# Substitutions in a minibinder against a UBP-type domain protein

The target is a UBP-type domain-containing protein from Tylenchina, possibly a single domain of it: MADQPGTSSGITSSSNGFIEPLFAVHPLPECPHLNQVKDVPSLGIDARVKCGKCDNVGENWICLGCYEVHCGRHVNEHALYHFLETEHAMALSLADLSVWCYVCDSYVHNDVLTPAKRVAHISKFGCDIGE

The starting design is a 74-residue minibinder: GSRYLIVYDKELDTTYNLFIYEYEENGLYKAKVRSIARKKNGEVSETKVTFEAKDKETLEKMVQDYIKNLPLQQ

Backbone model:
């Protein structure tokens, strides 16, 4: 069974520079599935859109392969099911803007992800990073 | 420059996504730090803080101290 984003089993720890109970989480700087990431749709990203399979707003994930939005593990886990159905591995959290790869079972951060993160950040907060 | 960090608090089962933007303005070193906490129950909170100092070492210490005390910022 593949781990979901935010599970304790998917988090690796580093004690360098941190005091318990805090651990650094180091997103993978590269991932084979980055090639699945598509351009942000011209209409952008709406951080408040409801899940495509239920009425949930909040704690949703947007697929970076097709930009469909589905709820996370604390709701109905439709984002996990979307991955299982489509094999689209990469999703961006509309809650905290992290990116998860379901195949690598890890957070990922890479320059390829920056456009989607920037658009989502503006939608969620009304400003860009550094503003 | 921009930095991005993820920090996990094992006791609170809380993940912090930190967006740090450091720059120079008017002879000062400055930082804007946005922290997004995502808790196990799905709750999300956000903090935004700014720091400034006359030298880089002091600024970086302020940022690192803030990161070390993330659970106390919520």
């Amino acid at each position: 069974m593949a781990d979901q984003p935010g599970t304790s089993s998917g988090i690796t720890s580093s004690s360098n520079g941190f005091i318990e109970p805090l651990f650094a989480v180091h997103p993978l700087p590269e991932c084979p599935h980055l090639n699945q990431v598509k351009d942000v749709p011209s209409l952008g990203i709406d951080a408040r859109v409801k899940c495509g399979k239920c009425d949930n707003v909040g704690e949703n994930w947007i697929c970076l392969g097709c930009y469909e939005v589905h709820c996370g593990r604390h709701v109905n886990e439709h984002a996990l099911y979307h991955f299982l159905e489509t094999e689209h591995a990469m999703a961006l959290s509309l809650a905290d803007l992290s990116v998860w790869c379901y195949v690598c079972d890890s957070y990922v951060h890479n320059d390829v992800l920056t456009p989607a993160k920037r658009v989502a950040h503006i939608s969620k907060f009304g400003c860009d990073i550094g503003e | 420059g921009s930095r991005y960090l993820i920090v996990y608090d094992k006791e609170l089962d809380t993940t912090y996504n930190l967006f740090i933007y450091e720059y120079e303005e008017n002879g000062l070193y400055k930082a804007k730090v946005r922290s997004i906490a995502r808790k196990k129950n799905g709750e999300v909170s956000e903090t935004k803080v700014t720091f400034e100092a006359k030298d880089k070492e002091t600024l970086e210490k302020m940022v690192q101290d803030y990161i070390k005390n993330l659970p106390l910022q919520q």

At the site, the binder's first strand and the loop after it form backbone hydrogen bonds with target Pro21, Phe23 and Val25. Its other strands cover target Asp96, Leu97, His121 and Phe125 and reach the target's C-terminal loop, while its helix meets target Phe18 and Leu22.

All structures and binding changes here are computed, and none has been checked by measurement. Each mutant is compared with its parent, the best design so far, and every substitution is in the binder.

## Tyr4Met and Asp9Thr

In the first strand, Tyr4 rests against target His109, and Asp9 against target Pro21 and Leu22. If the binder undergoes both substitutions, its complex is predicted to form far less readily. The mutant has no reliable placement on the target, and the two effects cannot be separated.

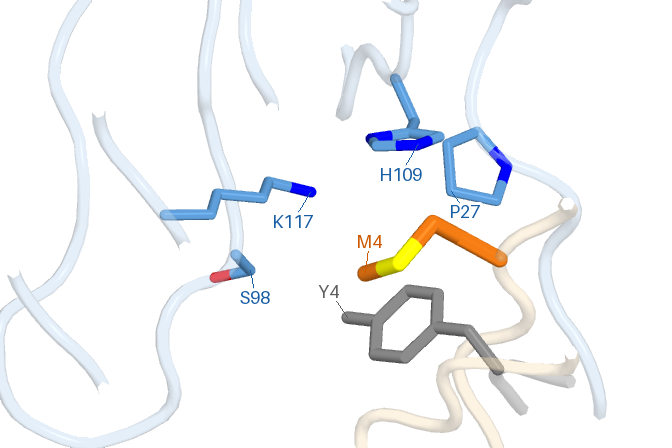
Tyr4Met, with the old side chain in gray, the new one in orange, and target Pro27, Ser98, His109 and Lys117 in blue. Only one of the repeated predictions is pictured each time, with dashes for its possible hydrogen bonds; only those that persist from model to model count as bonds in the text.

## Tyr8Gly and Glu11Asp

Binder Tyr8 touches target Ile11 and pairs its backbone with target Phe23, while Glu11, in the following loop, meets target Pro21. The double change is predicted to hurt binding badly. No dependable bound arrangement emerges. Glycine is flexible and may loosen the pairing strand, though this mutant alone cannot show that.

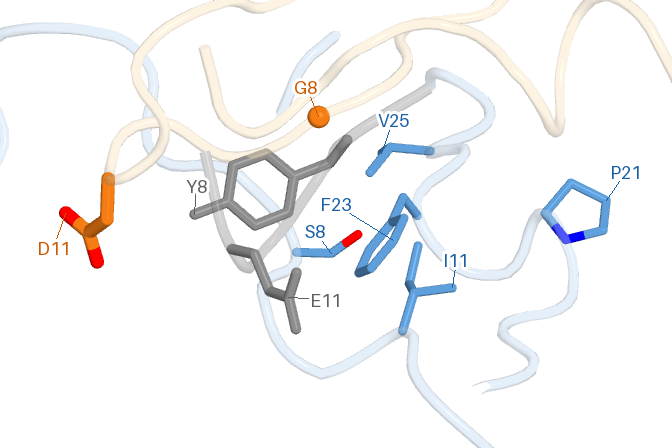
Tyr8Gly and Glu11Asp with target Ile11, Pro21 and Phe23.

## Tyr8Asn and Glu46Asn

Asparagine replaces both Tyr8, beside target Ile11 and Phe23, and fourth-strand Glu46, which leans on target Phe125. Relative to the parent, this mutant is expected to bind far worse. Its position on the target is uncertain, and either substitution could be responsible.

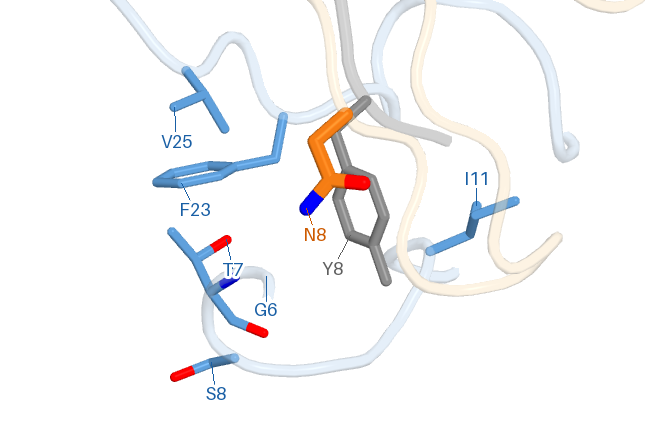
Tyr8Asn with target Ser8, Ile11, Phe23 and Val25.

## Ile6Leu

First-strand Ile6 pairs its backbone with target Val25 and nestles among target Val25, Pro27 and Tyr107. When Ile6Leu is applied, modelled contact with the target weakens sharply. No trustworthy complex results. Leucine is the same size but branches farther from the backbone, so shape or isoleucine's preference for strands probably matters here.

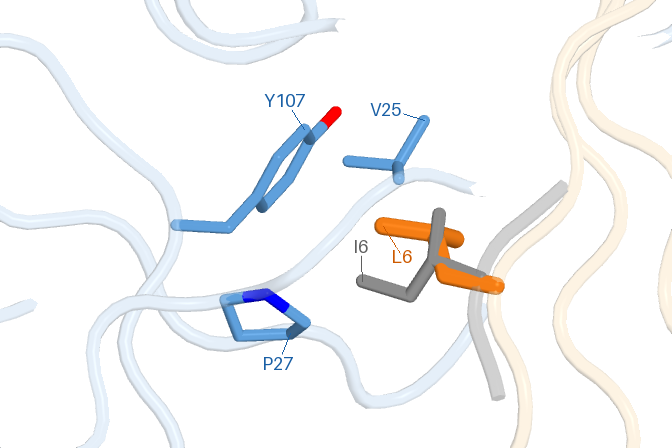
Ile6Leu with target Val25, Pro27 and Tyr107.

## Arg34Gly and Lys40Leu

Third-strand Arg34 hydrogen-bonds to target His121 and lies against it and Phe125. The backbone of loop residue Lys40 bonds to target His74. With both replaced, the complex is predicted to form less readily. Gly34 makes no lasting contact and Leu40 only grazes His74, although binder Glu46 gains a bond to His121. Uncovering the target helix is a plausible cost, but neither substitution is isolated.

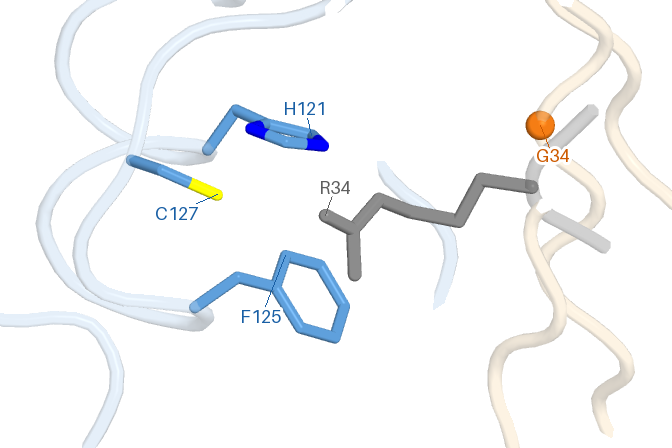
Arg34Gly with target His121, Phe125 and Cys127.

## Phe19Ala

Second-strand Phe19 sits against target Leu97 and Ile129. The Phe19Ala change hurts predicted binding. Alanine scarcely reaches Ile129, the binder shifts, and its Lys40 loses the bond to target His74. The large ring probably steadies the binder by spanning two hydrophobic side chains, which a methyl group cannot do.

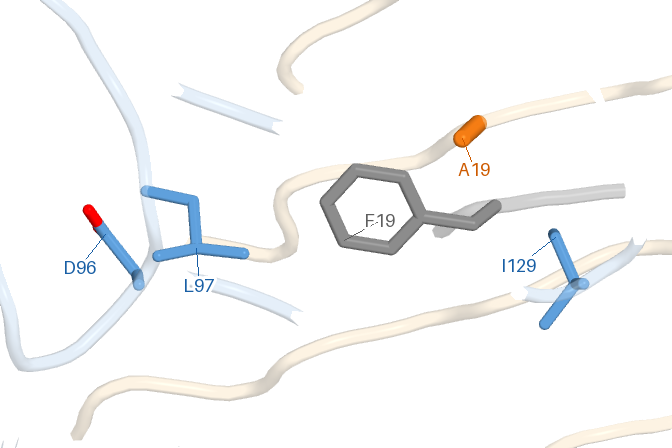
Phe19Ala with target Asp96, Leu97 and Ile129.

## Tyr4Asn

Here Tyr4, the neighbor of target His109, is replaced on its own. Relative to the parent, Tyr4Asn is expected to bind worse. The mutant cannot be placed with confidence, which suggests that a short amide is a poor stand-in for the aromatic ring.

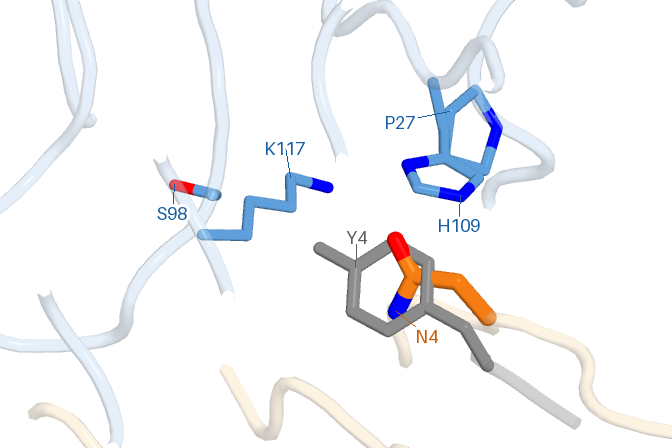
Tyr4Asn with target Pro27, Ser98, His109 and Lys117.

## Glu11Asp

This substitution shortens the acidic loop residue that touches target Pro21. When it is applied, contact with the target is expected to persist about unchanged, and the parent stays. Asp11 still meets Pro21. This tolerance points to Tyr8Gly as the likely source of harm in the earlier pair.

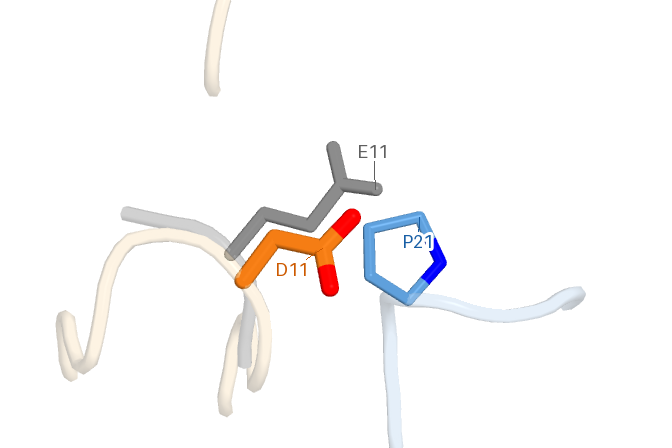
Glu11Asp with target Pro21.

## Lys40Trp

Binder Lys40 holds target His74 through a backbone hydrogen bond. If the binder undergoes Lys40Trp, its complex is predicted to form more readily, and this mutant becomes the parent. Trp40 only brushes target Arg73 and His74, so the contacts do not explain the gain. Removing a positive charge near Arg73 is one possible contribution.

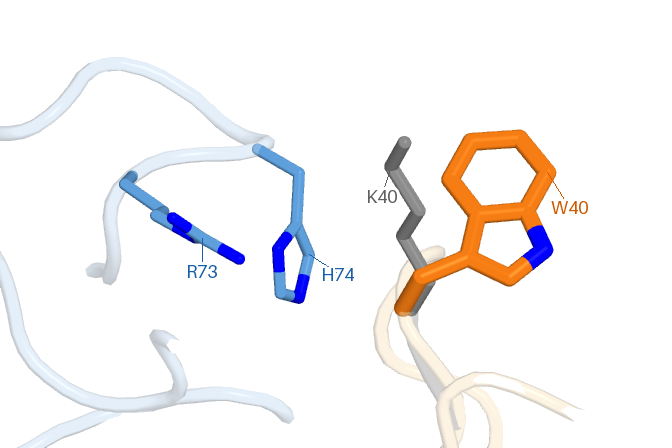
Lys40Trp with target Arg73 and His74.

## Ile36Phe on the Trp40 parent

Third-strand Ile36 lies against target Asp96, Leu97 and Phe125. The Ile36Phe change is predicted to hurt binding greatly. The ring keeps Asp96 and Phe125 but loses Leu97, and binder Asn17 and Arg38 no longer press against Asp96. Despite new contacts elsewhere, the larger side chain seems to fit poorly among its present neighbors.

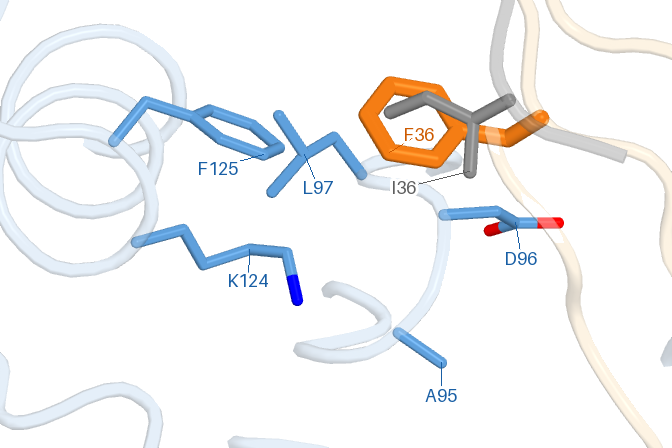
Ile36Phe with target Asp96, Leu97, Lys124 and Phe125.

## Tyr21Asn

Second-strand Tyr21 touches Gly130, near the target's C-terminus. Relative to the parent, Tyr21Asn is predicted to bind better, and it is carried forward with Trp40. Asn21 touches the same glycine, so the contacts offer no clear reason. A small polar group may simply suit this edge of the site.

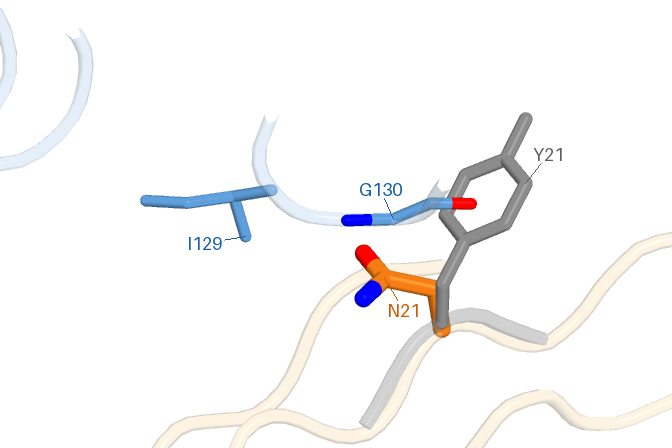
Tyr21Asn with target Ile129 and Gly130.

## Ile36Phe on the Asn21, Trp40 parent

In the new parent, Ile36 still meets target Asp96, Leu97 and Phe125. When Ile36Phe is applied, modelled contact again weakens sharply. Once more the ring misses Leu97, and binder Arg38 stops resting against Asp96. The change at position 21 apparently does little to accommodate it.

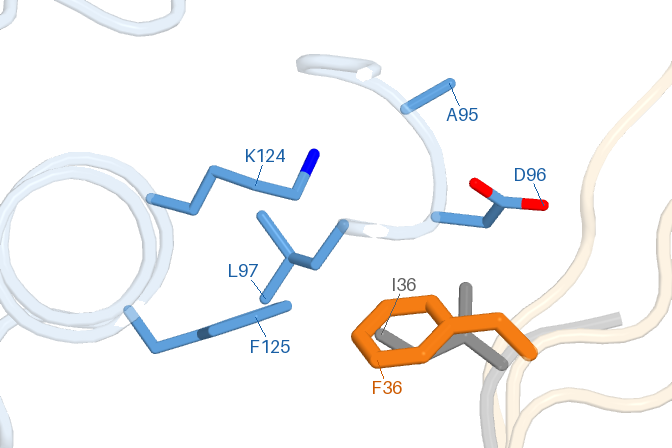
Ile36Phe with target Ala95, Asp96, Leu97 and Phe125.

## Lys48Pro

Fourth-strand Lys48 hydrogen-bonds to the backbone of target Glu131. With proline there, the complex is predicted to form far less readily. Pro48 has no stable target contact, binder Arg34 leaves target Phe125, and binder Arg38 loses its bond to target Tyr107. Proline lacks a backbone NH and may distort the sheet, spreading the damage.

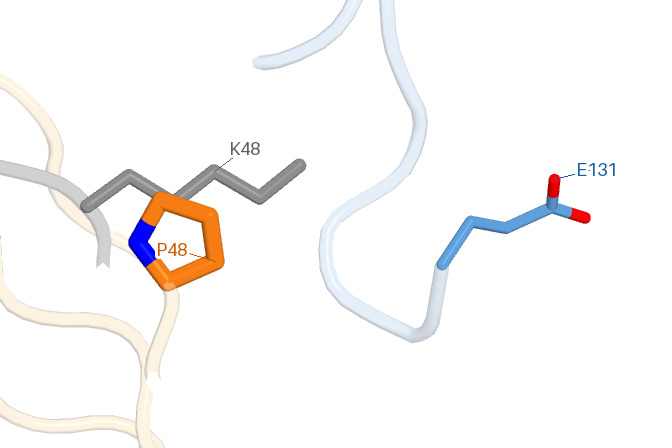
Lys48Pro with target Glu131.

## Tyr8Val and Lys32Asn

Binder Tyr8 contacts target Ile11 and Phe23, while third-strand Lys32 now only skims target Gly130 and Glu131. Together, the changes severely hurt predicted binding. Val8 keeps the backbone bond to Phe23 but loses Ile11, and Asn32 makes no steady contact. Binder Lys10 also loses its backbone bond to target Pro21. A strand-friendly residue may not be enough at position 8, though Asn32 could share the blame.

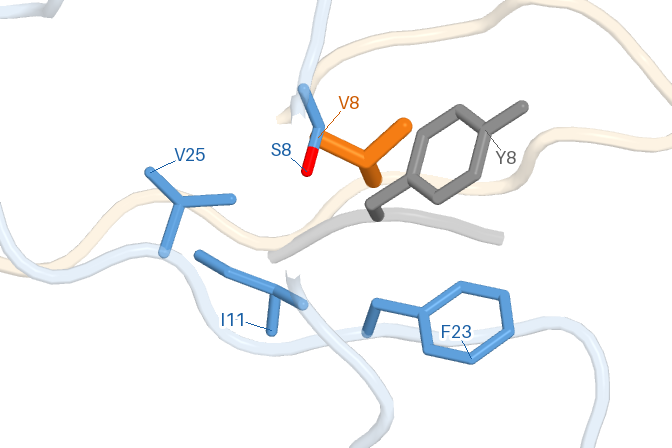
Tyr8Val with target Ser8, Ile11, Phe23 and Val25.

## Lys68Val

In the binder's helix, Lys68 lightly touches target Ile19 and Leu22. Relative to the parent, Lys68Val is expected to bind about the same, and it is not kept. Valine settles against target Phe18, a reminder that a new hydrophobic contact need not improve a design.

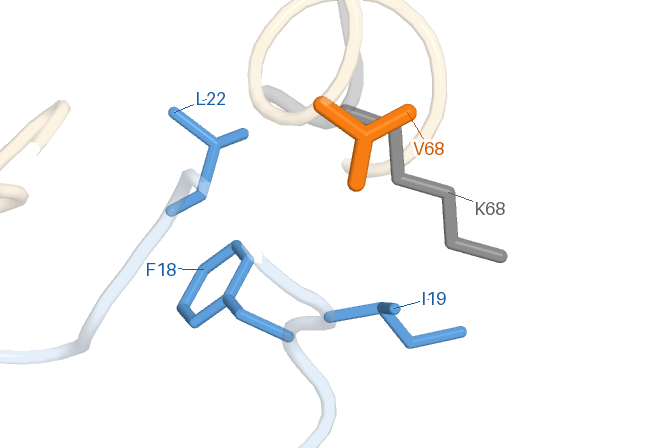
Lys68Val with target Phe18, Ile19 and Leu22.

## Tyr8Glu

This mutant changes only Tyr8, with its side chain on target Ile11 and its backbone bonded to target Phe23. When Tyr8Glu is applied, contact is expected to weaken greatly. No reliable bound position is found. A charged group probably suits Ile11 poorly, and all the substitutions tried here are consistent with a need for the ring.

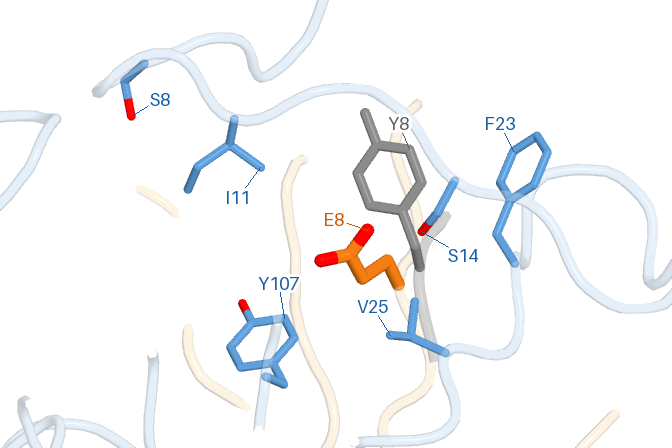
Tyr8Glu with target Ile11, Phe23, Val25 and Tyr107.

## Arg34Asp

Binder Arg34 bonds to target His121 and covers both it and Phe125. If it becomes aspartate, the complex is predicted to form far less readily. Asp34 bonds to His121 and the backbone of target Gly130 but lies against neither ring, and binder Arg38 loses its bond to target Tyr107. The side chain may be too short to cover the target helix.

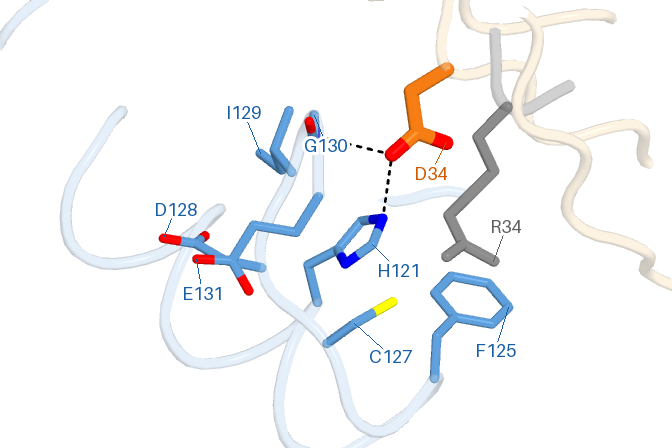
Arg34Asp with target His121, Phe125 and Gly130.

## Arg34Glu and Ile36Phe

These third-strand neighbors share target Phe125, with Arg34 also on target His121 and Ile36 on target Asp96 and Leu97. The combined change helps predicted binding, and the mutant becomes the parent. Glu34 both bonds to and rests against His121, Phe36 reaches all three of isoleucine's partners, and binder Val44 gains contact with Asp96.

Ile36Phe alone fares far worse on the same parent, so its effect depends on position 34. Glutamate may leave room for the ring to reach Leu97 while remaining long enough to cover His121. Binder Arg38 loses its packing against Asp96 here too, so that loss alone cannot explain the earlier results. Arg34Glu is untested by itself.

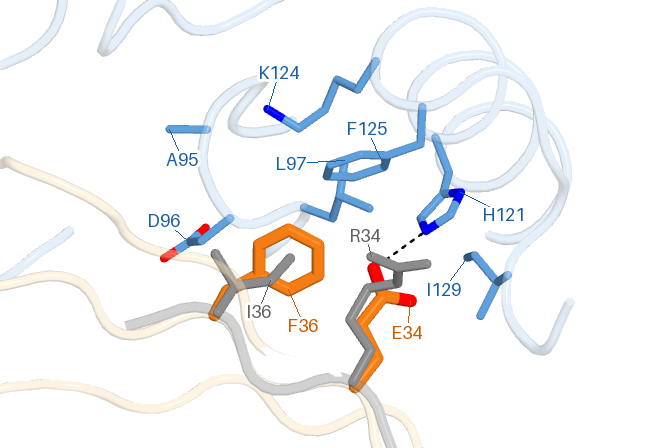
Arg34Glu and Ile36Phe with target Asp96, Leu97, His121 and Phe125.

## Tyr4Thr

In this parent, Tyr4 spans target Pro27 and His109. Relative to the parent, Tyr4Thr is predicted to bind far worse. Threonine keeps only His109, while binder Asn21 loses target Gly130 and binder Val44 loses target Asp96. As with asparagine, a smaller side chain seems unable to replace the ring.

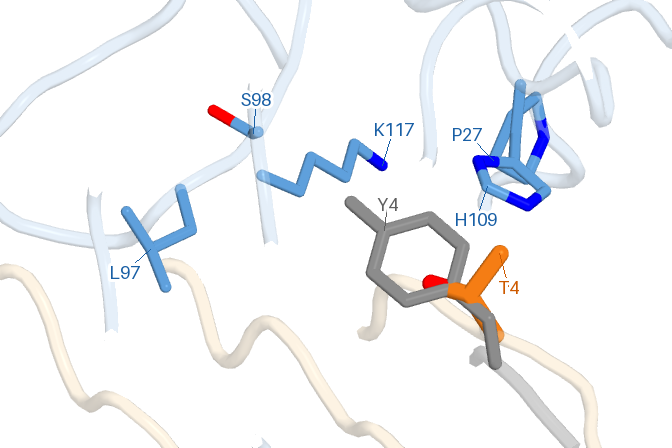
Tyr4Thr with target Pro27, Ser98 and His109.

## The final design

The best design carries Tyr21Asn, Arg34Glu, Ile36Phe and Lys40Trp: GSRYLIVYDKELDTTYNLFINEYEENGLYKAKVESFARKWNGEVSETKVTFEAKDKETLEKMVQDYIKNLPLQQ

It is predicted to bind far better than the starting design, and its interface is modelled with confidence.

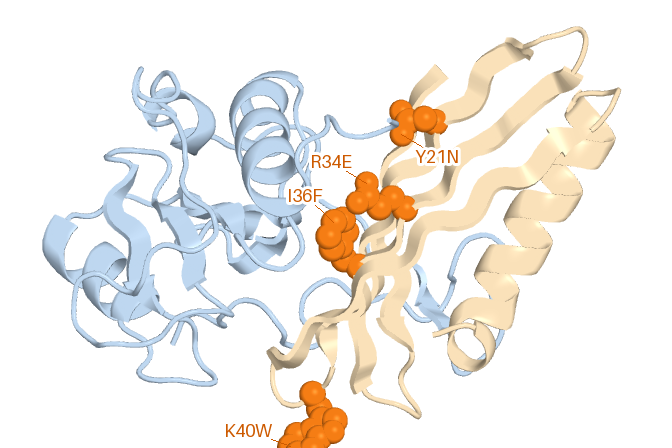
The final complex, with the target in pale blue, the binder in pale orange and the substituted side chains as orange spheres.

## What this target wants

The predictions favor a first strand that, with the following loop, pairs its backbone with target Pro21, Phe23 and Val25. Along it they favor Tyr4 against target Pro27 and His109, β-branched Ile6 among target Val25, Pro27 and Tyr107, and Tyr8 against target Ile11.

Across the sheet, they favor hydrophobic cover for target Leu97, Phe125 and Ile129, supplied by binder Phe19 and Phe36. Among the mutants tried, Phe36 is favored only alongside Glu34, which holds target His121. Binder Asn17 and Arg38 keep a hydrogen bond and a salt bridge, respectively, to target Asp96, although neither position is varied. At the edges, the predictions prefer asparagine at binder position 21 and tryptophan at 40, and tolerate aspartate at 11 and valine at 68.

They disfavor removing the binder's rings at 4, 8 and 19, moving the branch point at 6, putting a very short residue at 34, pairing Phe36 with Arg34, and placing proline in the strand at 48.